How does a binder settle on a helical surface where negative charges sit beside greasy side chains? Glutamates need water or polar partners, while neighboring leucines favor nonpolar cover. That is the problem a nanobody faces at this site on a polymerase nucleotidyl transferase domain-containing protein from an unclassified Treponema. All structures and binding changes here are a model's predictions, and none has been observed in an experiment.

Target sequence: MTVGGFSEDRWRDIALTVRSVAPVDRIVVFGSRAKGNFREGSDVDLAVEGSAWTLADAEHAKELLEERFFPWSFDVVLPFATANGALSEHIERVGFEIAS

Starting nanobody: QVQLVESGGGLVQAGGSLRLSCAASGSTVSSATMGWYRQAPGKQRELVATILLRGTTIYADSVKGRFTISRDNAKNTVYLQMNSLKPEDTAVYYCRHLDLSLDSTVAYWGQGTQVTVSS

Structure prediction before any mutation:
């Protein structure tokens, strides 16, 4: 059974990779894979919530994910750290949470 | 078992330079994501610099242009060259070995080396 085009085991490994960077409160998948209008090669959009996360941590997670899960591209955003209410509302509306 | 030994810390005047070394045993530095983290008193440990398996480097904004991470596979050692040091760089610096193999995520830490930058 897949959600957003990946197995539960794949999402778990993605979550573990993100958690290796810094403490995480929540990881939410958004974008096309959350809306269901993705293609097999679509990017993976992740919103990461964690008070200690910096932009360098987000860049680190993105690069680790792309190295580990070649050939998929990942975008890692920190909605809590940015003053983008529209983006945060979108993520909460359409996103699904992944757990490790 | 992987062991990491940091060295090269010490007391230095602001504007000075230090080079930290992280000697690894029990695994190779080329087979893992290697990184430098720091922790100042009363603060959380934070990423300073990391070098990934394929050689991509990532730096905290506060150190970009002043610090350089590198590795020497023949010596199984990772370095942090720290230039233009500031008092706010004062912290214990830790080396990290992160193996993201398919079967597990395994991280090892060194004991840390103190860097103190005086004004």
């Amino acid at each position: 059974m897949t959600v957003g085009g990946f197995s539960e085991d794949r999402w778990r490994d993605i979550a573990l990779t993100v958690r290796s960077v810094a403490p995480v409160d929540r990881i939410v998948v958004f974008g096309s894979r959350a809306k269901g209008n993705f293609r097999e090669g679509s990017d993976v959009d992740l919103a990461v919530e964690g008070s200690a996360w910096t932009l360098a941590d987000a860049e680190h997670a993105k690069e680790l994910l792309e190295e580990r899960f070649f050939p998929w591209s990942f975008d890692v955003v920190l909605p809590f750290a940015t003053a983008n209410g529209a983006l945060s509302e979108h993520i909460e509306r359409v996103g699904f949470e992944i757990a490790s | 078992q992987v062991q990491l030994v940091e060295s090269g810390g010490g007391l230095v005047q602001a504007g000075g330079s230090l080079r930290l070394s992280c000697a690894a045993s029990g695994s190779t530095v080329s087979s893992a994501t290697m990184g430098w983290y720091r922790q100042a008193p009363g603060k959380q440990r934070e990423l300073v610099a990391t070098i990934l398996l394929r050689g991509t480097t990532i730096y905290a904004d506060s150190v970009k242009g002043r610090f350089t991470i590198s590795r020497d596979n023949a010596k199984n050692t990772v370095y942090l060259q720290m230039n233009s040091l500031k008092p706010e760089d004062t912290a214990v610096y830790y080396c990290r070995h992160l193996d993201l193999s398919l079967d597990s995520t395994v991280a090892y830490w060194g004991q840390g080396t103190q860097v103190t930058v005086s004004s």

Numbering is sequential along each chain and follows no antibody scheme. The nanobody's CDR2 loop faces the target's E59, H60, E63, L64 and E67, while CDR3 reaches the target's S20, L64 and R68. Each step edits the nanobody and is compared with the baseline, the best design so far.

Problem: In CDR2, L53 rests against the target's E67 and hydrogen-bonds to it through the backbone. What does L53K do?

Solution: Predicted binding is improved, and K53 enters the baseline. Lysine keeps the side-chain contact but not the backbone bond. The neighboring R54 gains salt bridges to the target's E63 and E67 and a hydrogen bond to E63's backbone. Extra positive charge probably suits this acidic patch.

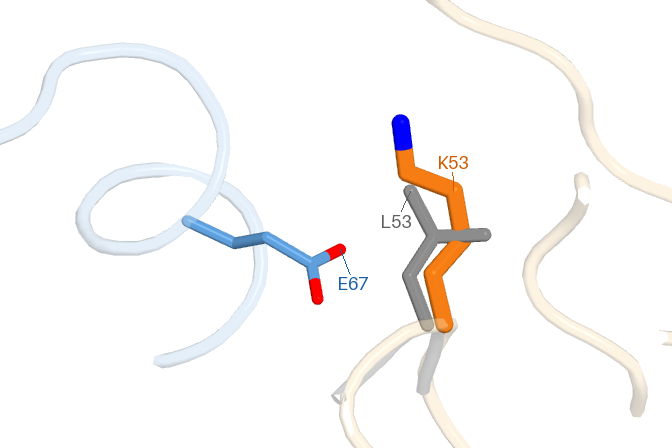
L53K beside the target's E67, with the old side chain gray, the new one orange and target residues blue. Here and below, any dashes link polar atoms that lie close in one sampled model; only those that persist from model to model count as bonds in the text.

Problem: I58 in CDR2 lies across the target's E59, H60 and E63. How does its isomer fare in I58L?

Solution: The modelled interaction gets much weaker, with no reliable placement of the nanobody. Leucine is equally greasy but branches farther from the backbone, so shape probably matters here.

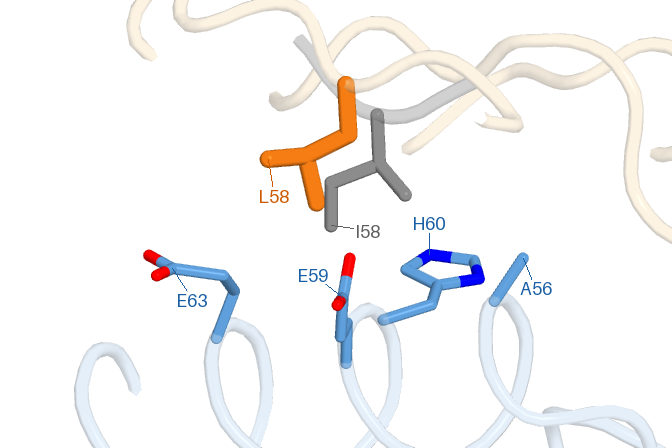
I58L with the target's A56, E59, H60 and E63.

Problem: T33 in CDR1 touches the target's L64, and R96 in CDR3 hydrogen-bonds to the backbone of the target's S20. What follows from T33V with R96Y?

Solution: The pair is predicted to be severely damaging and leaves the docking uncertain. Losing arginine's long reach to the backbone may be responsible, but so may losing threonine's hydroxyl.

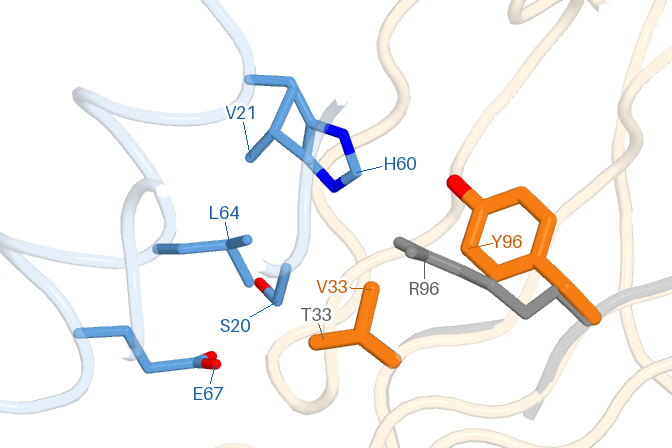
T33V and R96Y overlaid on the baseline pose, near the target's S20, V21, H60, L64 and E67.

Problem: K53 leans on the target's E67. What happens with K53Y?

Solution: It comes out far behind in the prediction, without a trustworthy bound structure. Both leucine and lysine fit here, so the rigid ring may be a problem beyond the lost charge.

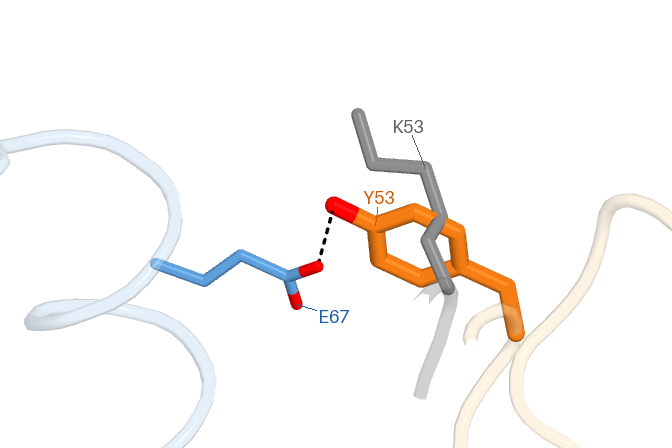
K53Y beside the target's E67.

Problem: R54 in CDR2 forms salt bridges with the target's E63 and E67, plus hydrogen bonds involving the backbone. How does R54M compare?

Solution: Predicted binding is sharply reduced, and no dependable arrangement emerges. Methionine is long and flexible but neutral, which suggests that the glutamates need a positive partner nearby.

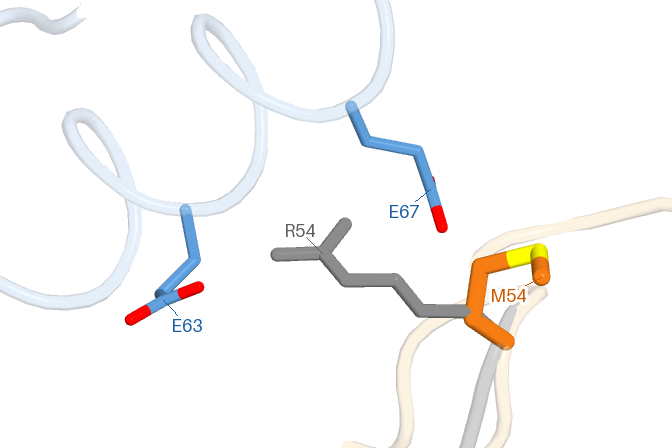
R54M overlaid on the baseline pose, with the target's E63 and E67.

Problem: R54N changes that same glutamate-binding arginine, while R96I changes the one bonded to the target's S20 backbone. What is their joint effect?

Solution: The variant is far inferior by the score and cannot be placed with confidence. Asparagine offers no salt bridge and isoleucine no side-chain hydrogen bond, so either edit could explain the drop.

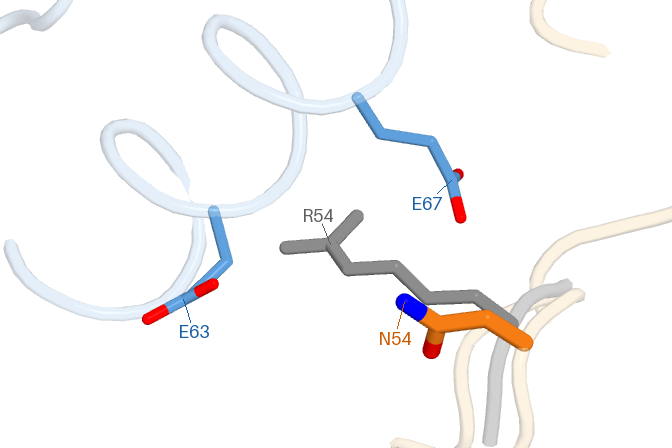
R54N overlaid on the baseline pose, with the target's E63 and E67.

Problem: L52 in CDR2 nestles among the target's E63, L64 and E67, the same glutamates that R54 binds. What comes of L52M with R54S?

Solution: The modelled interaction weakens greatly, and the binding geometry is unresolved. Serine removes the charge, as methionine did at 54, which may be enough. The effect of M52 itself remains unknown.

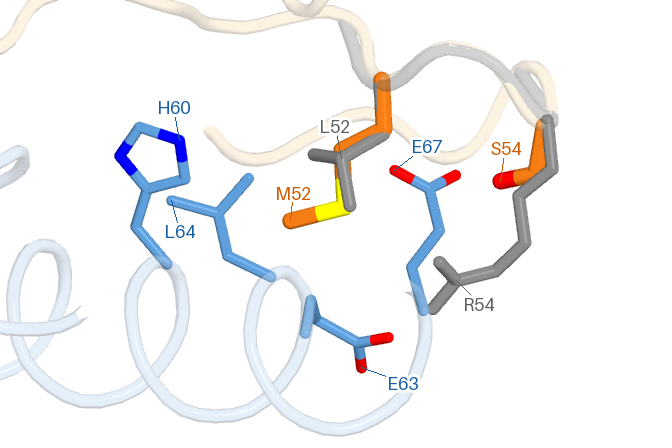
L52M and R54S overlaid on the baseline pose, with the target's H60, E63, L64 and E67.

Problem: T56 in CDR2 touches the target's E63, and T105 in CDR3 touches the target's S20. How do T56N and T105I perform together?

Solution: Predicted binding is essentially unchanged, so the baseline stays. N56 hydrogen-bonds to E63, and I105 meets the target's L16 and R68. However, R54 loses its E67 salt bridge and its bond to E63's backbone, and the nanobody's L100 loses contact with R68. Gains and losses plausibly cancel.

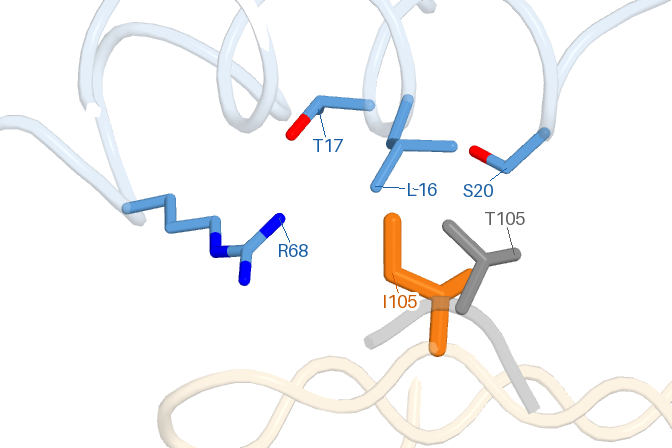
T105I among the target's L16, T17, S20 and R68.

Problem: R54 still pairs with the target's E63 and E67. What does an aromatic side chain bring in R54Y?

Solution: The edit is predicted to be very damaging, with no convincing docked structure. Tyrosine can donate a hydrogen bond, but that apparently cannot make up for the missing charge.

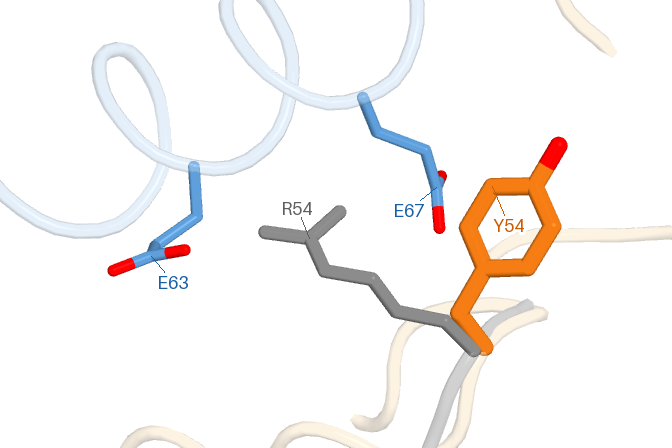
R54Y overlaid on the baseline pose, with the target's E63 and E67.

Problem: In CDR3, L102 has no lasting contact with the target, while T105 touches the target's S20. What about L102P with T105I?

Solution: This pair comes out ahead in the prediction, and both edits join K53 in the baseline. I105 lies against the target's L16, P102 grazes the target's R68, and K53 regains the backbone bond to E67. Isoleucine may supply a good nonpolar match while proline steadies the loop, but neither is tested alone.

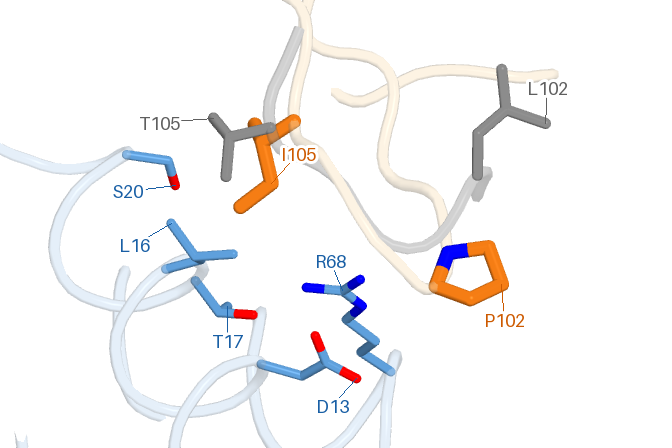
L102P and T105I with the target's D13, L16, T17, S20 and R68.

Problem: I58 spans the target's E59, H60 and E63, and R96 bonds to the target's S20 backbone. Where do I58Y and R96L lead?

Solution: Predicted binding is greatly reduced, and the model finds no secure fit. Tyrosine may crowd a spot where even leucine fares poorly, and L96 cannot make arginine's bond. The blame cannot be divided.

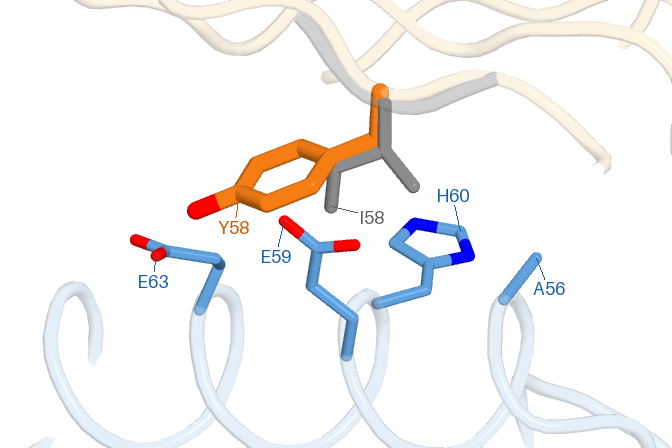
I58Y overlaid on the baseline pose, with the target's A56, E59, H60 and E63.

Problem: The nanobody's Y59 only brushes the target's A56, and P102 only brushes the target's R68. What results from Y59W with P102T?

Solution: The modelled interaction gets weaker. W59 remains marginal, and T102 makes a backbone hydrogen bond to R68, but the nanobody's S101 loses its own bond to R68 and K53 stops leaning on the target's E67. Removing proline may loosen the loop, though tryptophan could also contribute.

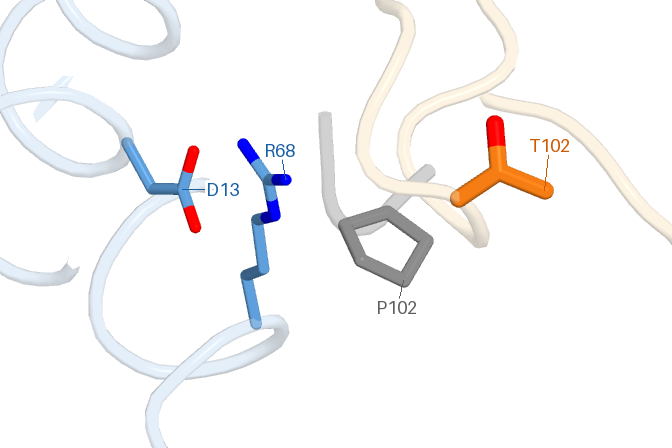
P102T near the target's D13 and R68.

Problem: L52 sits among the target's E63, L64 and E67. How does the smaller side chain of L52T fare?

Solution: It is inferior by the score. T52 keeps just a faint contact with E63. K53 gains a salt bridge to E67 and I58 reaches the target's A56, but the nanobody's T50, K53 and R54 lose hydrogen bonds to H60, E67 and E63, respectively. Leucine's bulk probably seats the whole loop.

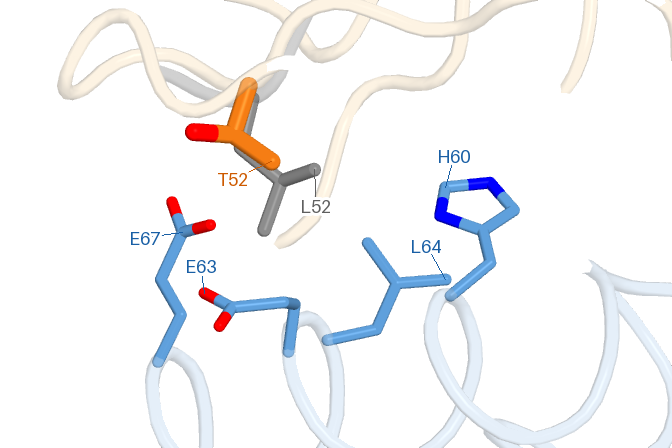
L52T with the target's H60, E63, L64 and E67.

Problem: A107 in CDR3 makes no persistent contact with the target. Does A107D matter?

Solution: The edit comes out behind in the prediction. D107 makes no persistent contact either, so the contacts do not explain this. An effect on loop shape or net charge is possible.

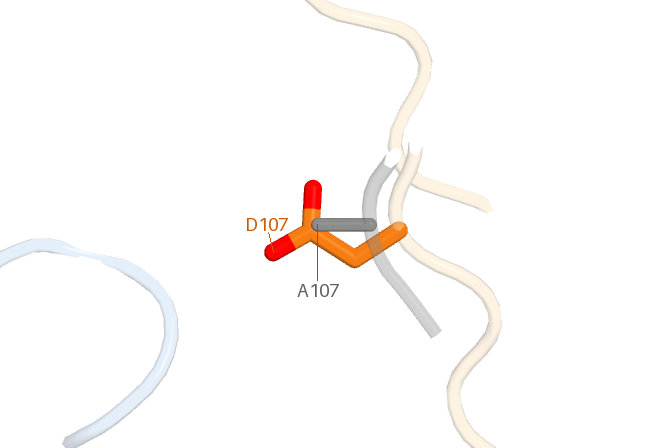
A107D, with no target residue close enough to draw.

Problem: In this baseline, R54 forms a salt bridge with the target's E63 and also contacts E67, while T56 touches E63. What happens when R54Y comes with T56K?

Solution: The pair is predicted to be tolerated, scoring about level, and the baseline is kept. Y54 has no stable contact, but K56 forms salt bridges with the target's E59 and E63. The nanobody's I58 and L100 gain contacts with A56 and E67, respectively, while L52 leaves L64 and E67, and K53 loses its backbone bond. R54Y alone was very damaging on an earlier baseline, so lysine probably compensates by supplying charge from another position.

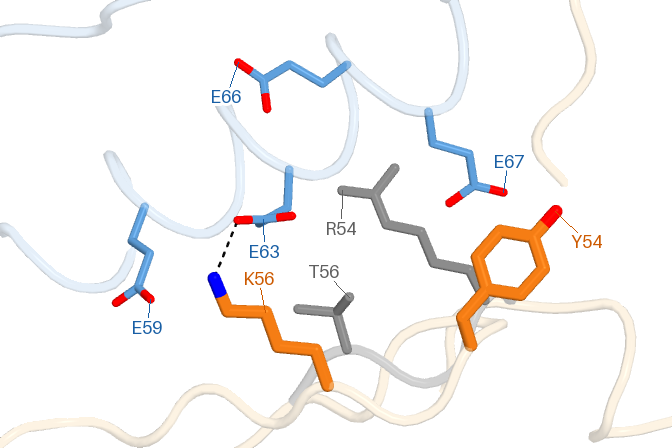
R54Y and T56K with the target's E59, E63, E66 and E67.

Problem: L52 covers the target's L64 between E63 and E67. What is the effect of L52D?

Solution: The modelled interaction gets far weaker, leaving no credible bound arrangement. Aspartate likely sacrifices nonpolar cover, as threonine does, and adds repulsion from both glutamates.

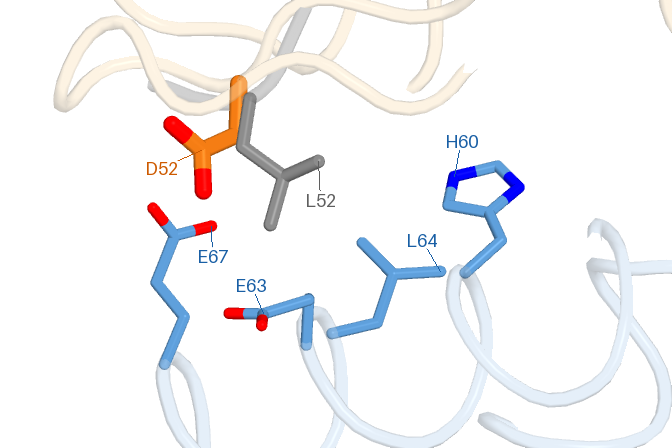
L52D overlaid on the baseline pose, with the target's H60, E63, L64 and E67.

Problem: L98 in CDR3 rests on the target's S20. How does L98D compare?

Solution: Predicted binding falls steeply, and the nanobody's position becomes uncertain. Aspartate probably pays for shedding water in a sheltered spot that offers no compensating charge.

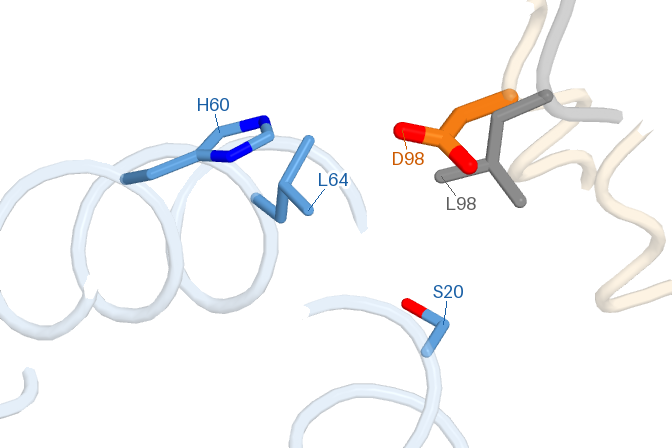
L98D near the target's S20, H60 and L64.

The best design overall carries L53K, L102P and T105I. It comes out ahead of the start in the prediction, and its modelled interface is moderately confident.

Final nanobody: QVQLVESGGGLVQAGGSLRLSCAASGSTVSSATMGWYRQAPGKQRELVATILKRGTTIYADSVKGRFTISRDNAKNTVYLQMNSLKPEDTAVYYCRHLDLSPDSIVAYWGQGTQVTVSS

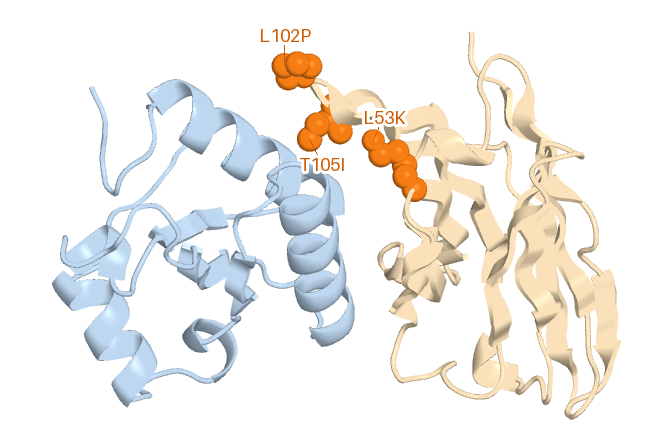
The whole final complex, with the target pale blue, the nanobody pale orange and side chains that differ from the start as orange spheres.

For this target, the predictions favor positive charge facing its E59, E63 and E67. Lysine suits nanobody position 53 and arginine suits 54; a neutral residue at 54 is tolerated only in the variant with lysine at 56. They also favor well-fitted nonpolar side chains: L52 against the target's L64, I58 across its E59, H60 and E63, and L98 on its S20. P102 and I105 are favored as a pair, with isoleucine reaching the target's L16. R96 looks worth keeping for its backbone bond, although it is never edited alone.

The predictions argue against aspartate at nanobody positions 52, 98 and 107, threonine at 52, tyrosine at 53 and even leucine at 58. They also give little reason to pursue a new hydrogen bond or salt bridge at the expense of the contacts around it.